Substitutions in a minibinder against an adenosine deaminase domain-containing protein

The target is an adenosine deaminase domain-containing protein from Euteleostomi.

Target sequence: MDHEVGLFCRELPKVELHAHLNGSVSYQTIEKLIRRKPHLNIEHSMTAIGKGQRRTLEECFQVFKVIHQLVDTEEDILMVATDVIREFAEDGVKYLELRSTPREEKNTGLTKKRYVETIIKAIQQCKNEGVDIDVRFLVAIDRRNGPEAAMETVKLAEEFLLSSDGLVVGLDLSGDPKVGHGKDLLPALQRGRNSGLKLSLHLSEVPSQLEESDLLLNLPPDRIGHGTFLHPEMGGSQSLVDKKRRHDNFSKSSP

Starting binder sequence: RRRPFLVIERPPFFDYKPSKYILFDSEGRSVTFYALPDDFRIEQDRRGNLYVVFNDGTILRVSN

Predicted complex (target, then binder):
């Protein structure tokens, strides 16, 4: 019974949009990294989670911190991205949009450009090895780093729009929704849109940001994640709901 | 080759918030719902109709 239900879910073709690279790392991959880095003395018991269990927001941040400590070289990024892509393919995902914020580590020589290049390499290697999945990459803007960093990230993504053979397709805006205001990011987002990068935005993640959601919908974005707080009963307005619905109908497309 | 498929839109951070799911049937009809990954299953009857069955017993149909 349970075995047969699981097989049907795996056989159903899936499209995964805005999957966070670091949020998709399996426990098995975390264990591999820890075994290779015994000098870090990382306790990772909280990264193991039983079926049906959920993490609180604080627990998610702790897991993210563990992964951030473990993944600091190009070799680590290659392993993580490769494992993530293969695991999605095994689950029946046929189209995958990965997102990640480019990162540097001076101690290992990792640059933001090399970060993106390594993810592209992982995608290309999986393709060459016959893994049955179509993968694209969104370069993520972290709101916490401010508008100047956002512009730098957009310029980096522009370099890869043409040079990645179509694998880098766009930008993602996320991060702590309580930090900054989306209007300060408009110049960077407008530049990305004008360059031909797709915009994937996560709007209205907190009730206090409804004004920001209205501004960003005017760009417009190519895809919108969530929108839970746009509804009037959650502090939004029917006008915001109607604007999102028109956007969803316009930008709905098959992968 | 018209197979049903599932579109999954992940939340911005982790799986602690519901993902948005869009289930398409072989005729292009769809149903949209928000759920945590383990809170539902997808079932198909003998006629090929698709259903989303939640753990609390709620059922959504992919229909007209």
């Amino acid at each position: 019974m349970d075995h047969e239900v699981g097989l049907f879910c795996r056989e159903l073709p899936k499209v995964e949009l805005h999957a966070h690279l670091n949020g998709s790392v399996s426990y098995q991959t975390i264990e591999k990294l820890i075994r290779r880095k015994p000098h870090l003395n990382i306790e990772h018991s909280m990264t193991a989670i039983g079926k049906g269990q959920r993490r609180t927001l604080e627990e998610c941040f702790q897991v993210f911190k563990v992964i951030h400590q473990l993944v600091d070289t190009e070799e680590d990024i290659l392993m993580v991205a490769t494992d993530v892509i293969r695991e999605f393919a095994e689950d029946g995902v046929k189209y995958l949009e990965l997102r990640s914020t480019p990162r540097e580590e001076k101690n290992t020589g990792l640059t933001k450009k090399r970060y993106v290049e390594t993810i592209i390499k992982a995608i290309q290697q999986c393709k060459n090895e016959g893994v049955d999945i179509d993968v694209r990459f969104l370069v993520a803007i972290d709101r916490r780093n401010g508008p100047e960093a956002a512009m730098e990230t957009v310029k980096l993504a522009e370099e890869f729009l043409l040079s990645s053979d179509g694998l880098v397709v766009g930008l993602d805006l996320s991060g702590d929704p309580k930090v900054g205001h989306g209007k300060d990011l408009l110049p960077a987002l407008q530049r990305g849109r004008n360059s031909g990068l797709k915009l994937s935005l996560h709007l209205s993640e907190v009730p206090s940001q409804l004004e920001e959601s209205d501004l960003l919908l005017n760009l417009p974005p190519d895809r919108i994640g969530h929108g839970t707080f746009l509804h009037p009963e959650m502090g939004g307005s029917q006008s915001l709901v109607d604007k999102k619905r028109r956007h969803d109908n316009f930008s709905k497309s098959s992968p | 080759r018209r197979r049903p498929f599932l579109v999954i839109e992940r939340p911005p951070f982790f799986d602690y918030k519901p993902s948005k799911y869009i289930l398409f049937d072989s005729e292009g009809r769809s149903v949209t719902f928000y759920a945590l990954p383990d809170d539902f299953r997808i079932e198909q009857d003998r006629r090929g109709n698709l259903y989303v069955v939640f753990n609390d017993g709620t059922i959504l149909r992919v229909s007209n």

All structures and effects on binding described here are computed predictions, and none has been measured.

The first variant is F5Y. Binder F5 sits in the first strand and rests against target P13. Predicted binding is essentially unchanged, so the starting design remains the parent, the best design so far and the base for the next variant. Tyrosine keeps the contact with target P13, which suggests that either ring serves. The pose shifts, and binder F13, F14 and Y16 lose contacts with target D176, F64 and C60, respectively.

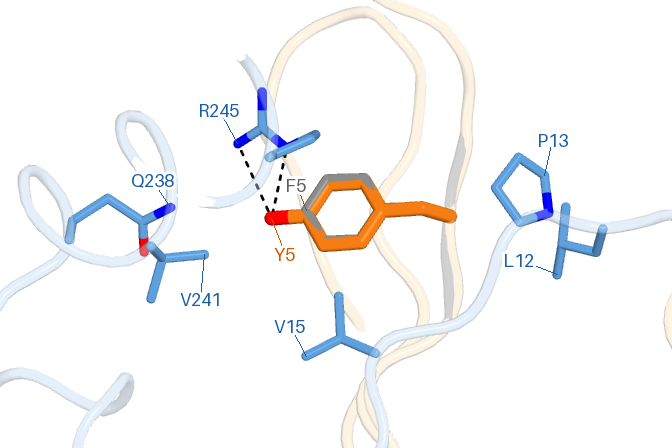
F5Y near target L12, P13 and V15, with the old binder laid onto the new pose, the old side chain in gray, the new one in orange and target residues in blue. The close-ups each come from a single predicted structure, whose polar contacts are dashed; only those that persist from model to model count as bonds in the text.

I22T changes a residue in the binder's second strand that has no steady contact with the target. The substitution is predicted to strengthen binding, and this variant becomes the parent. Threonine makes no steady contact either, but the pose moves. Binder E9 gains a hydrogen bond to target H18, binder F13 exchanges target D176 for F64, and the backbone of binder P12 loses a hydrogen bond to target R99. Any benefit is presumably indirect, and the contacts do not show how threonine brings it about.

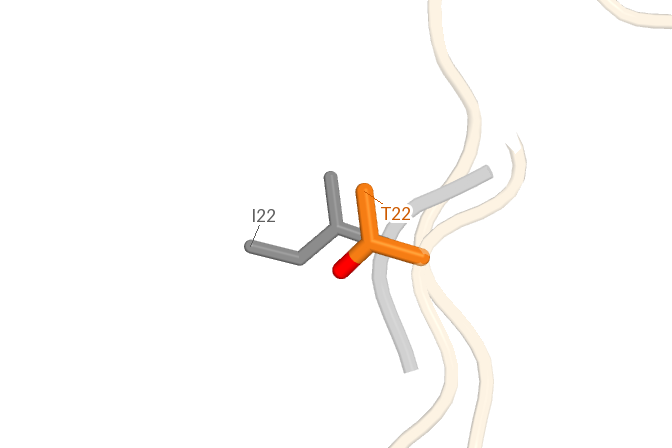
I22T, with no target residue close enough to be drawn.

L36V shortens a binder loop residue that lies against target R54. It makes no appreciable difference to predicted binding and is not kept. Valine only grazes R54, while in the shifted pose binder Y16 reaches target T56 and binder I42 reaches target L12. Either the contact with R54 is worth little or these gains offset its loss.

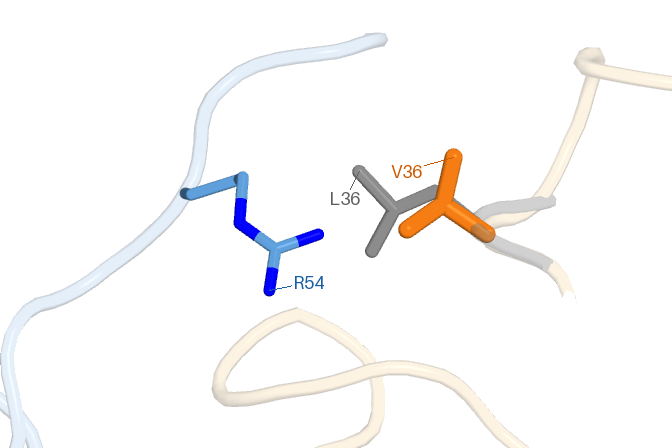
L36V beside target R54.

F5Y+P12L pairs the tyrosine tried earlier with a substitution in the loop after the binder's first strand. In the parent, binder F5 rests on target P13, and binder P12 only brushes target R99 and H226. Together the substitutions are predicted to strengthen binding, and both are carried forward. Binder Y5 keeps its contact with target P13, and the new leucine settles against target H20 and F64. Leucine offers a longer, more flexible nonpolar side chain than proline, well suited to covering these rings. Since F5Y alone was neutral in the starting design, P12L is the likelier source of the gain, though it is not tested alone.

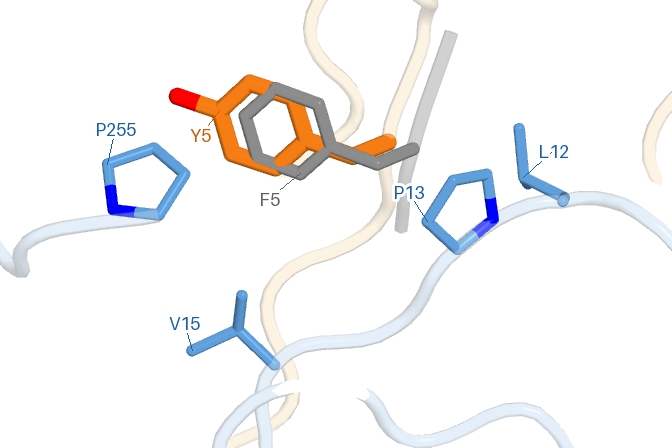
The F5Y substitution of this pair, with target L12, P13, V15 and P255.

I8H+L12T alters two nonpolar binder residues. Binder I8 lies against target K14 and E16, and its backbone hydrogen bonds to target V15 and L17, pairing a binder strand with a target strand. Binder L12 covers target H20 and F64. This variant is predicted to weaken binding greatly, and the parent stands. Histidine keeps the backbone pairing and hydrogen bonds to target E16 but loses K14. Threonine leaves target H20 and F64, forming a hydrogen bond to target E205 and another from its backbone to R99. Elsewhere, the hydrogen bond from binder E9 to target H18 and the salt bridge from binder D39 to target R54 disappear. The new polar contacts apparently cannot replace the lost packing, although the blame cannot be divided between the two substitutions.

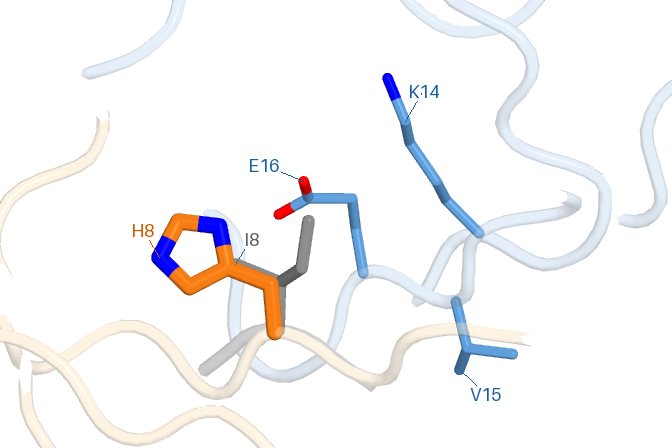
The I8H substitution of this pair, with target K14, V15 and E16.

I8F+Y16N again replaces the binder isoleucine next to target K14 and E16, along with a loop tyrosine that contacts target T56 and L57. The pair is predicted to weaken binding sharply and is dropped. The modelled placement of the binder is too uncertain for new contacts to be assigned. A ring may fit poorly at position 8, or asparagine may be too small and polar beside target L57, but both ideas are conjecture.

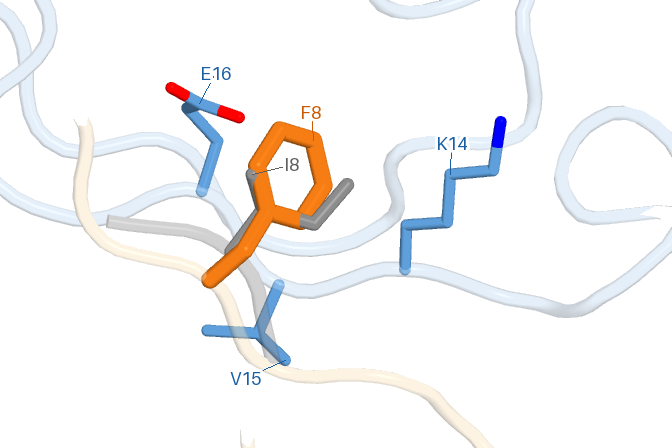
The I8F substitution of this pair, with target K14, V15 and E16.

Y16I changes the same binder tyrosine, which touches target T56 and L57, on its own. Binding is predicted to strengthen, and the new parent carries F5Y+P12L+Y16I+I22T. The pose adjusts, and isoleucine contacts target R55, L57 and C60. The last two form a nonpolar patch on a helix, and a compact, branched hydrocarbon probably fits there more closely than a long ring ending in a hydroxyl.

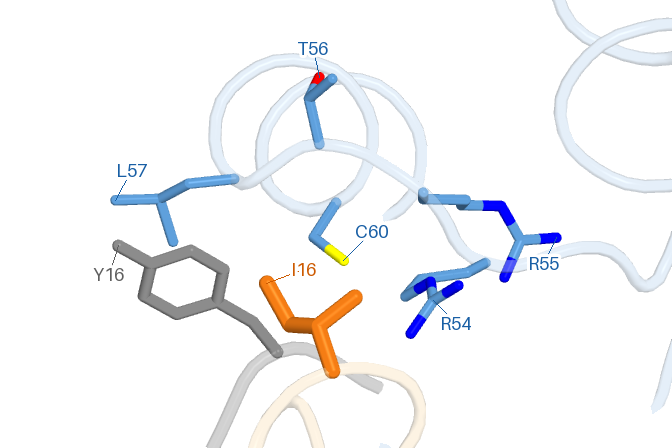
Y16I with target R54, R55, T56, L57 and C60.

R10Q removes the charge from a binder residue just past the first strand, where arginine lies along target E16 and forms a salt bridge with it. The substitution is predicted to weaken binding and is set aside. Glutamine still touches E16 and hydrogen bonds to it, in a shifted pose. A neutral hydrogen bond seems a poor replacement for a positive charge beside this carboxylate.

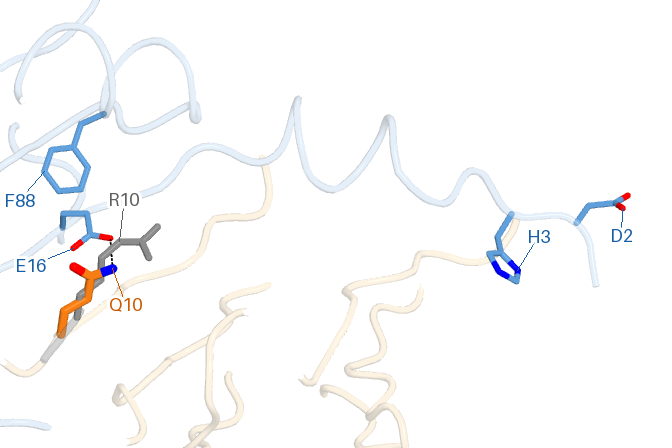
R10Q with target D2, H3, E16 and F88.

Y5F returns binder position 5, where tyrosine rests on target P13, to its original residue. Predicted binding stays about level, and the parent keeps Y5. Phenylalanine contacts target P13 and also P255. The hydroxyl appears dispensable, which supports the inference that leucine supplied the gain in F5Y+P12L.

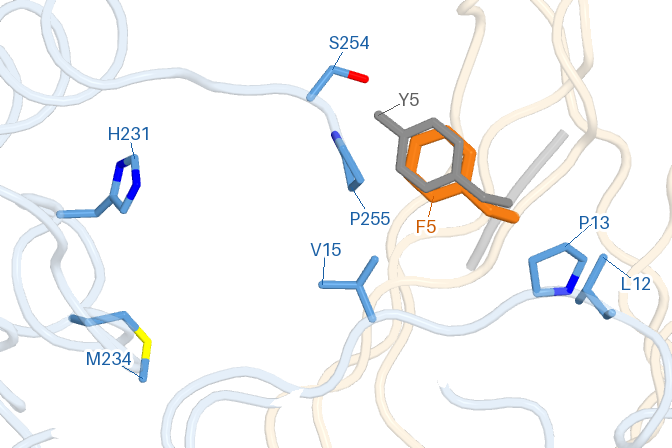
Y5F with target L12, P13, V15, H231, M234, S254 and P255.

I8W puts the largest side chain in place of the binder isoleucine that contacts target K14 and E16. On its own, it is predicted to weaken binding severely, and I8 stays. Tryptophan preserves the backbone bonds to target V15 and L17 and still touches E16, but it loses K14. The pose shifts, and binder R10 gives up its packing against target E16 and meets F88. Isoleucine favors strand geometry and can nestle along the hydrocarbon stems of lysine and glutamate, which a broad ring probably does less well. This fits the histidine and phenylalanine variants too, although each carried a second substitution.

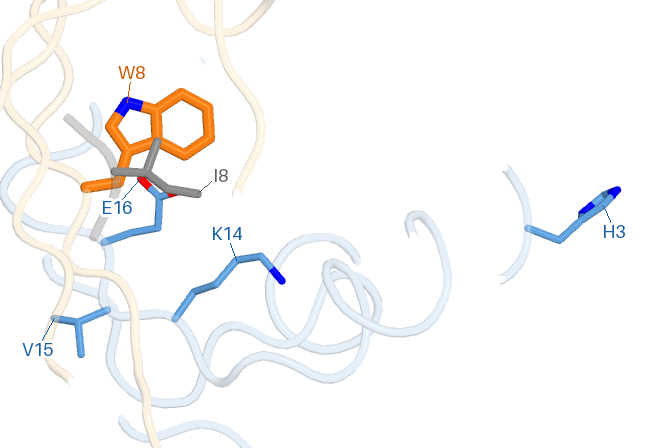
I8W with target H3, K14, V15 and E16.

F40I changes a residue in the binder's fourth strand with no lasting target contact. The variant is predicted to bind about as well as the parent and is not adopted. Isoleucine also stays clear of the target, and the only addition is a contact between binder Y5 and target P255. The position seems to have little bearing on the interface.

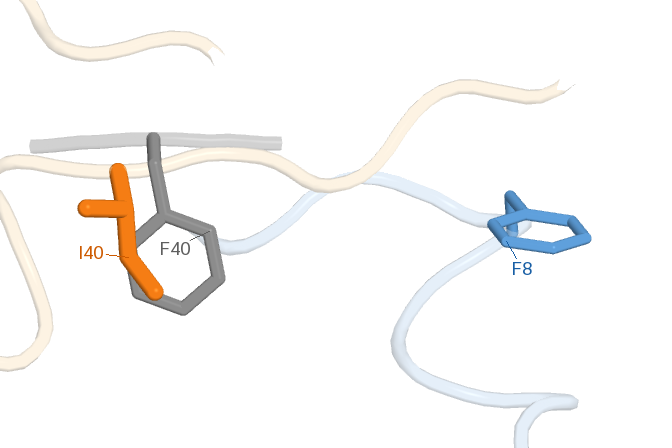
F40I with target F8.

R10E+F13A reverses the charge of the binder arginine paired with target E16 and removes the ring of binder F13, which contacts target L57, C60, F61 and F64. The combination is predicted to weaken binding by a wide margin and is discarded. Binder E10 now puts a negative charge near target E16, and binder A13 reaches only target H20 and F64. In the shifted pose, binder E9 loses target H18 and binder L12 loses target H20. Several contacts form, including backbone bonds from binder E10 to target L17 and H18 and a salt bridge from binder K17 to target E205, but they do not appear to compensate. Charge repulsion and lost nonpolar contact are both plausible causes, and this variant cannot separate them.

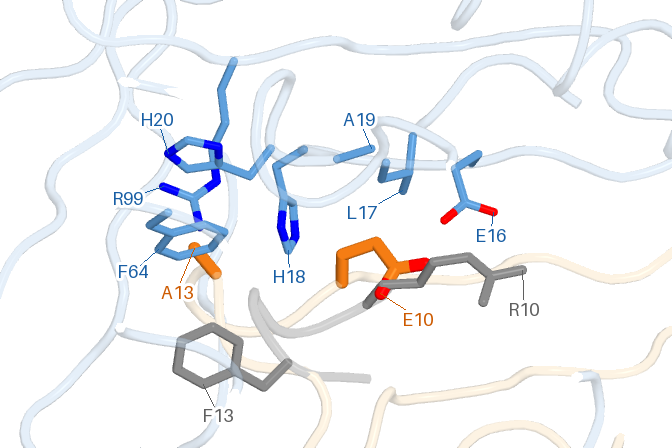
R10E+F13A with target E16, L17, H18, A19, H20, F64 and R99.

F14L replaces a binder loop phenylalanine that, in the current parent, makes only glancing contact with target G23. Binding is predicted to weaken, so F14 is retained. Leucine touches G23 just as lightly, and binder I42 loses its contact with target L12. The local contacts do not explain the result, though the ring might help hold the binder loop in shape.

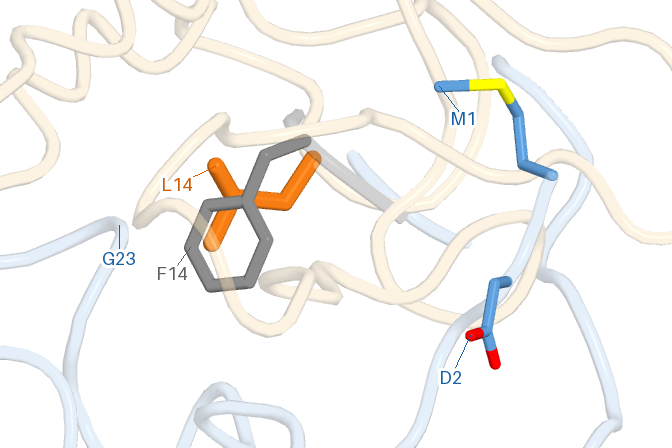
F14L with target M1, D2 and G23.

R10K exchanges the binder arginine that forms a salt bridge with target E16 for the other long, basic residue. Predicted binding holds steady, and the parent is unchanged. Lysine keeps both the packing and the salt bridge. Taken with R10Q, this suggests that the positive charge matters more than the group that carries it.

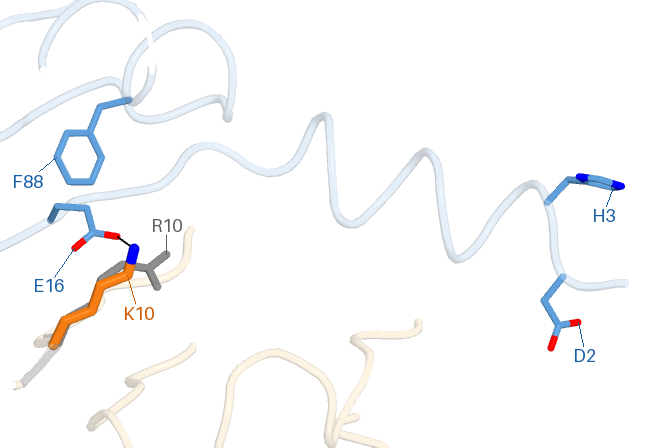
R10K with target D2, H3, E16 and F88.

Y5S puts a small polar residue in place of the binder ring that lies on target P13. It is predicted to weaken binding markedly and is not carried forward. Serine still touches P13, but the pose moves, binder E9 loses its hydrogen bond to target H18, and binder R10 no longer lies snugly against target E16. Aromatic rings stack well on proline, and phenylalanine or tyrosine here probably steadies the whole strand in a way serine cannot.

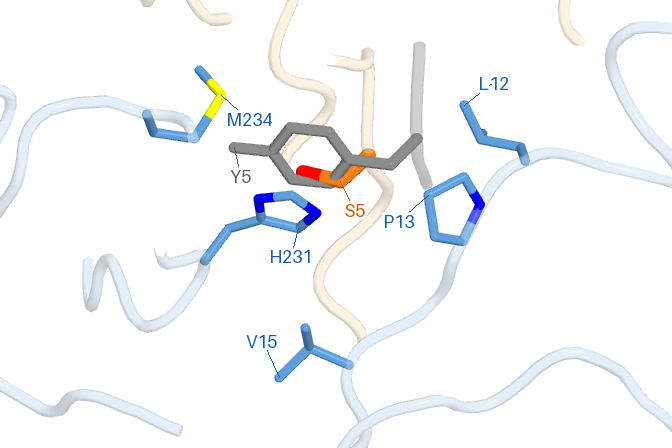
Y5S with target L12, P13, V15, H231 and M234.

K20R changes a lysine in the binder's second strand that rests against target H226. The predicted effect on binding is negligible, and K20 stays. Arginine forms a salt bridge with target D248 but also comes close to the positive charge of target K244, so attraction and repulsion may cancel. Binder R3 gains a hydrogen bond to the backbone of target E11.

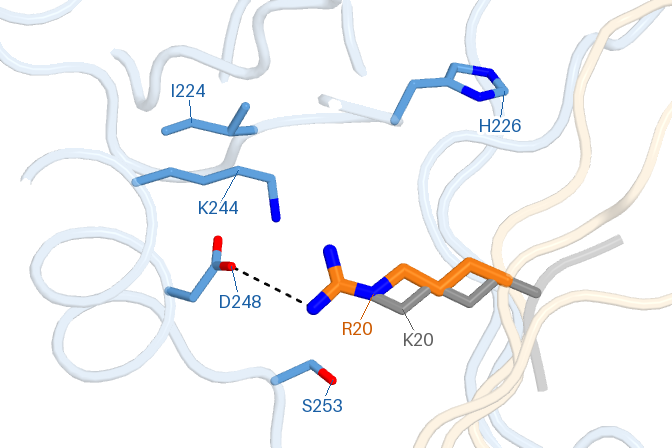
K20R with target I224, H226, K244, D248 and S253.

D15S removes a binder loop carboxylate that forms a salt bridge with target R55. Predicted binding is much the same, and the parent is retained. Serine only skims target R54, R55 and C60, and binder R3 again bonds to the backbone of target E11. The salt bridge seems to add little, perhaps because water competes for it or because the new hydrogen bond makes up the difference.

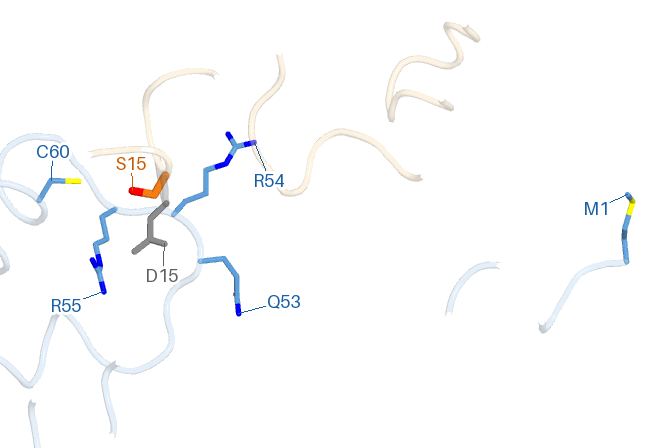
D15S with target M1, Q53, R54, R55 and C60.

The best design overall is F5Y+P12L+Y16I+I22T. It is predicted to bind far more strongly than the starting design, and its interface is modelled with confidence.

Final binder sequence: RRRPYLVIERPLFFDIKPSKYTLFDSEGRSVTFYALPDDFRIEQDRRGNLYVVFNDGTILRVSN

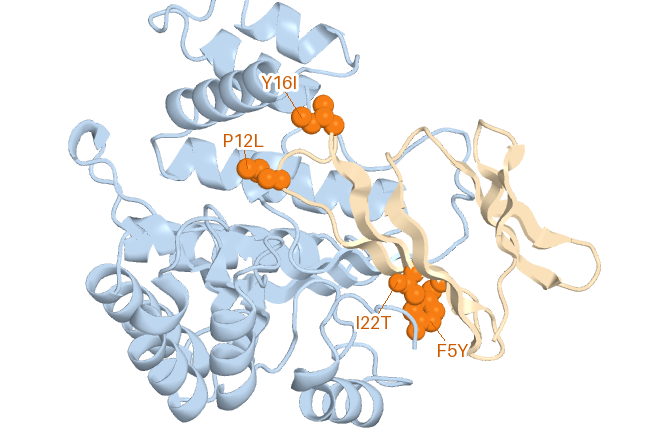
The whole final complex, with the target in pale blue, the binder in pale orange and the side chains that differ from the start as orange spheres.

For this target, the predictions favor a binder strand whose backbone pairs with target P13, V15 and L17 through binder L6 and I8. Along it they favor an aromatic ring at position 5 against target P13, isoleucine at 8 beside target K14 and E16, and arginine or lysine at 10 to pair with target E16. Binder V7 lies on target V15 and L17, and binder E9 hydrogen bonds to target H18, H226 and the G227 backbone, though neither is varied.

In the following binder loop, the predictions favor nonpolar side chains: leucine at 12 against target H20 and F64, phenylalanine at 13 across target L57, C60, F61 and F64, and isoleucine at 16 against target L57 and C60. The evidence for positions 12 and 13 comes only from paired substitutions. Phenylalanine at 14 and threonine at 22 are also favored, for reasons the contacts leave unclear, while binder positions 15, 20, 36 and 40 tolerate the substitutions tried. The predictions argue against serine at 5, a bulky ring at 8, loss of the positive charge at 10, and, less certainly, small or polar residues where the loop covers the target's nonpolar helical surface.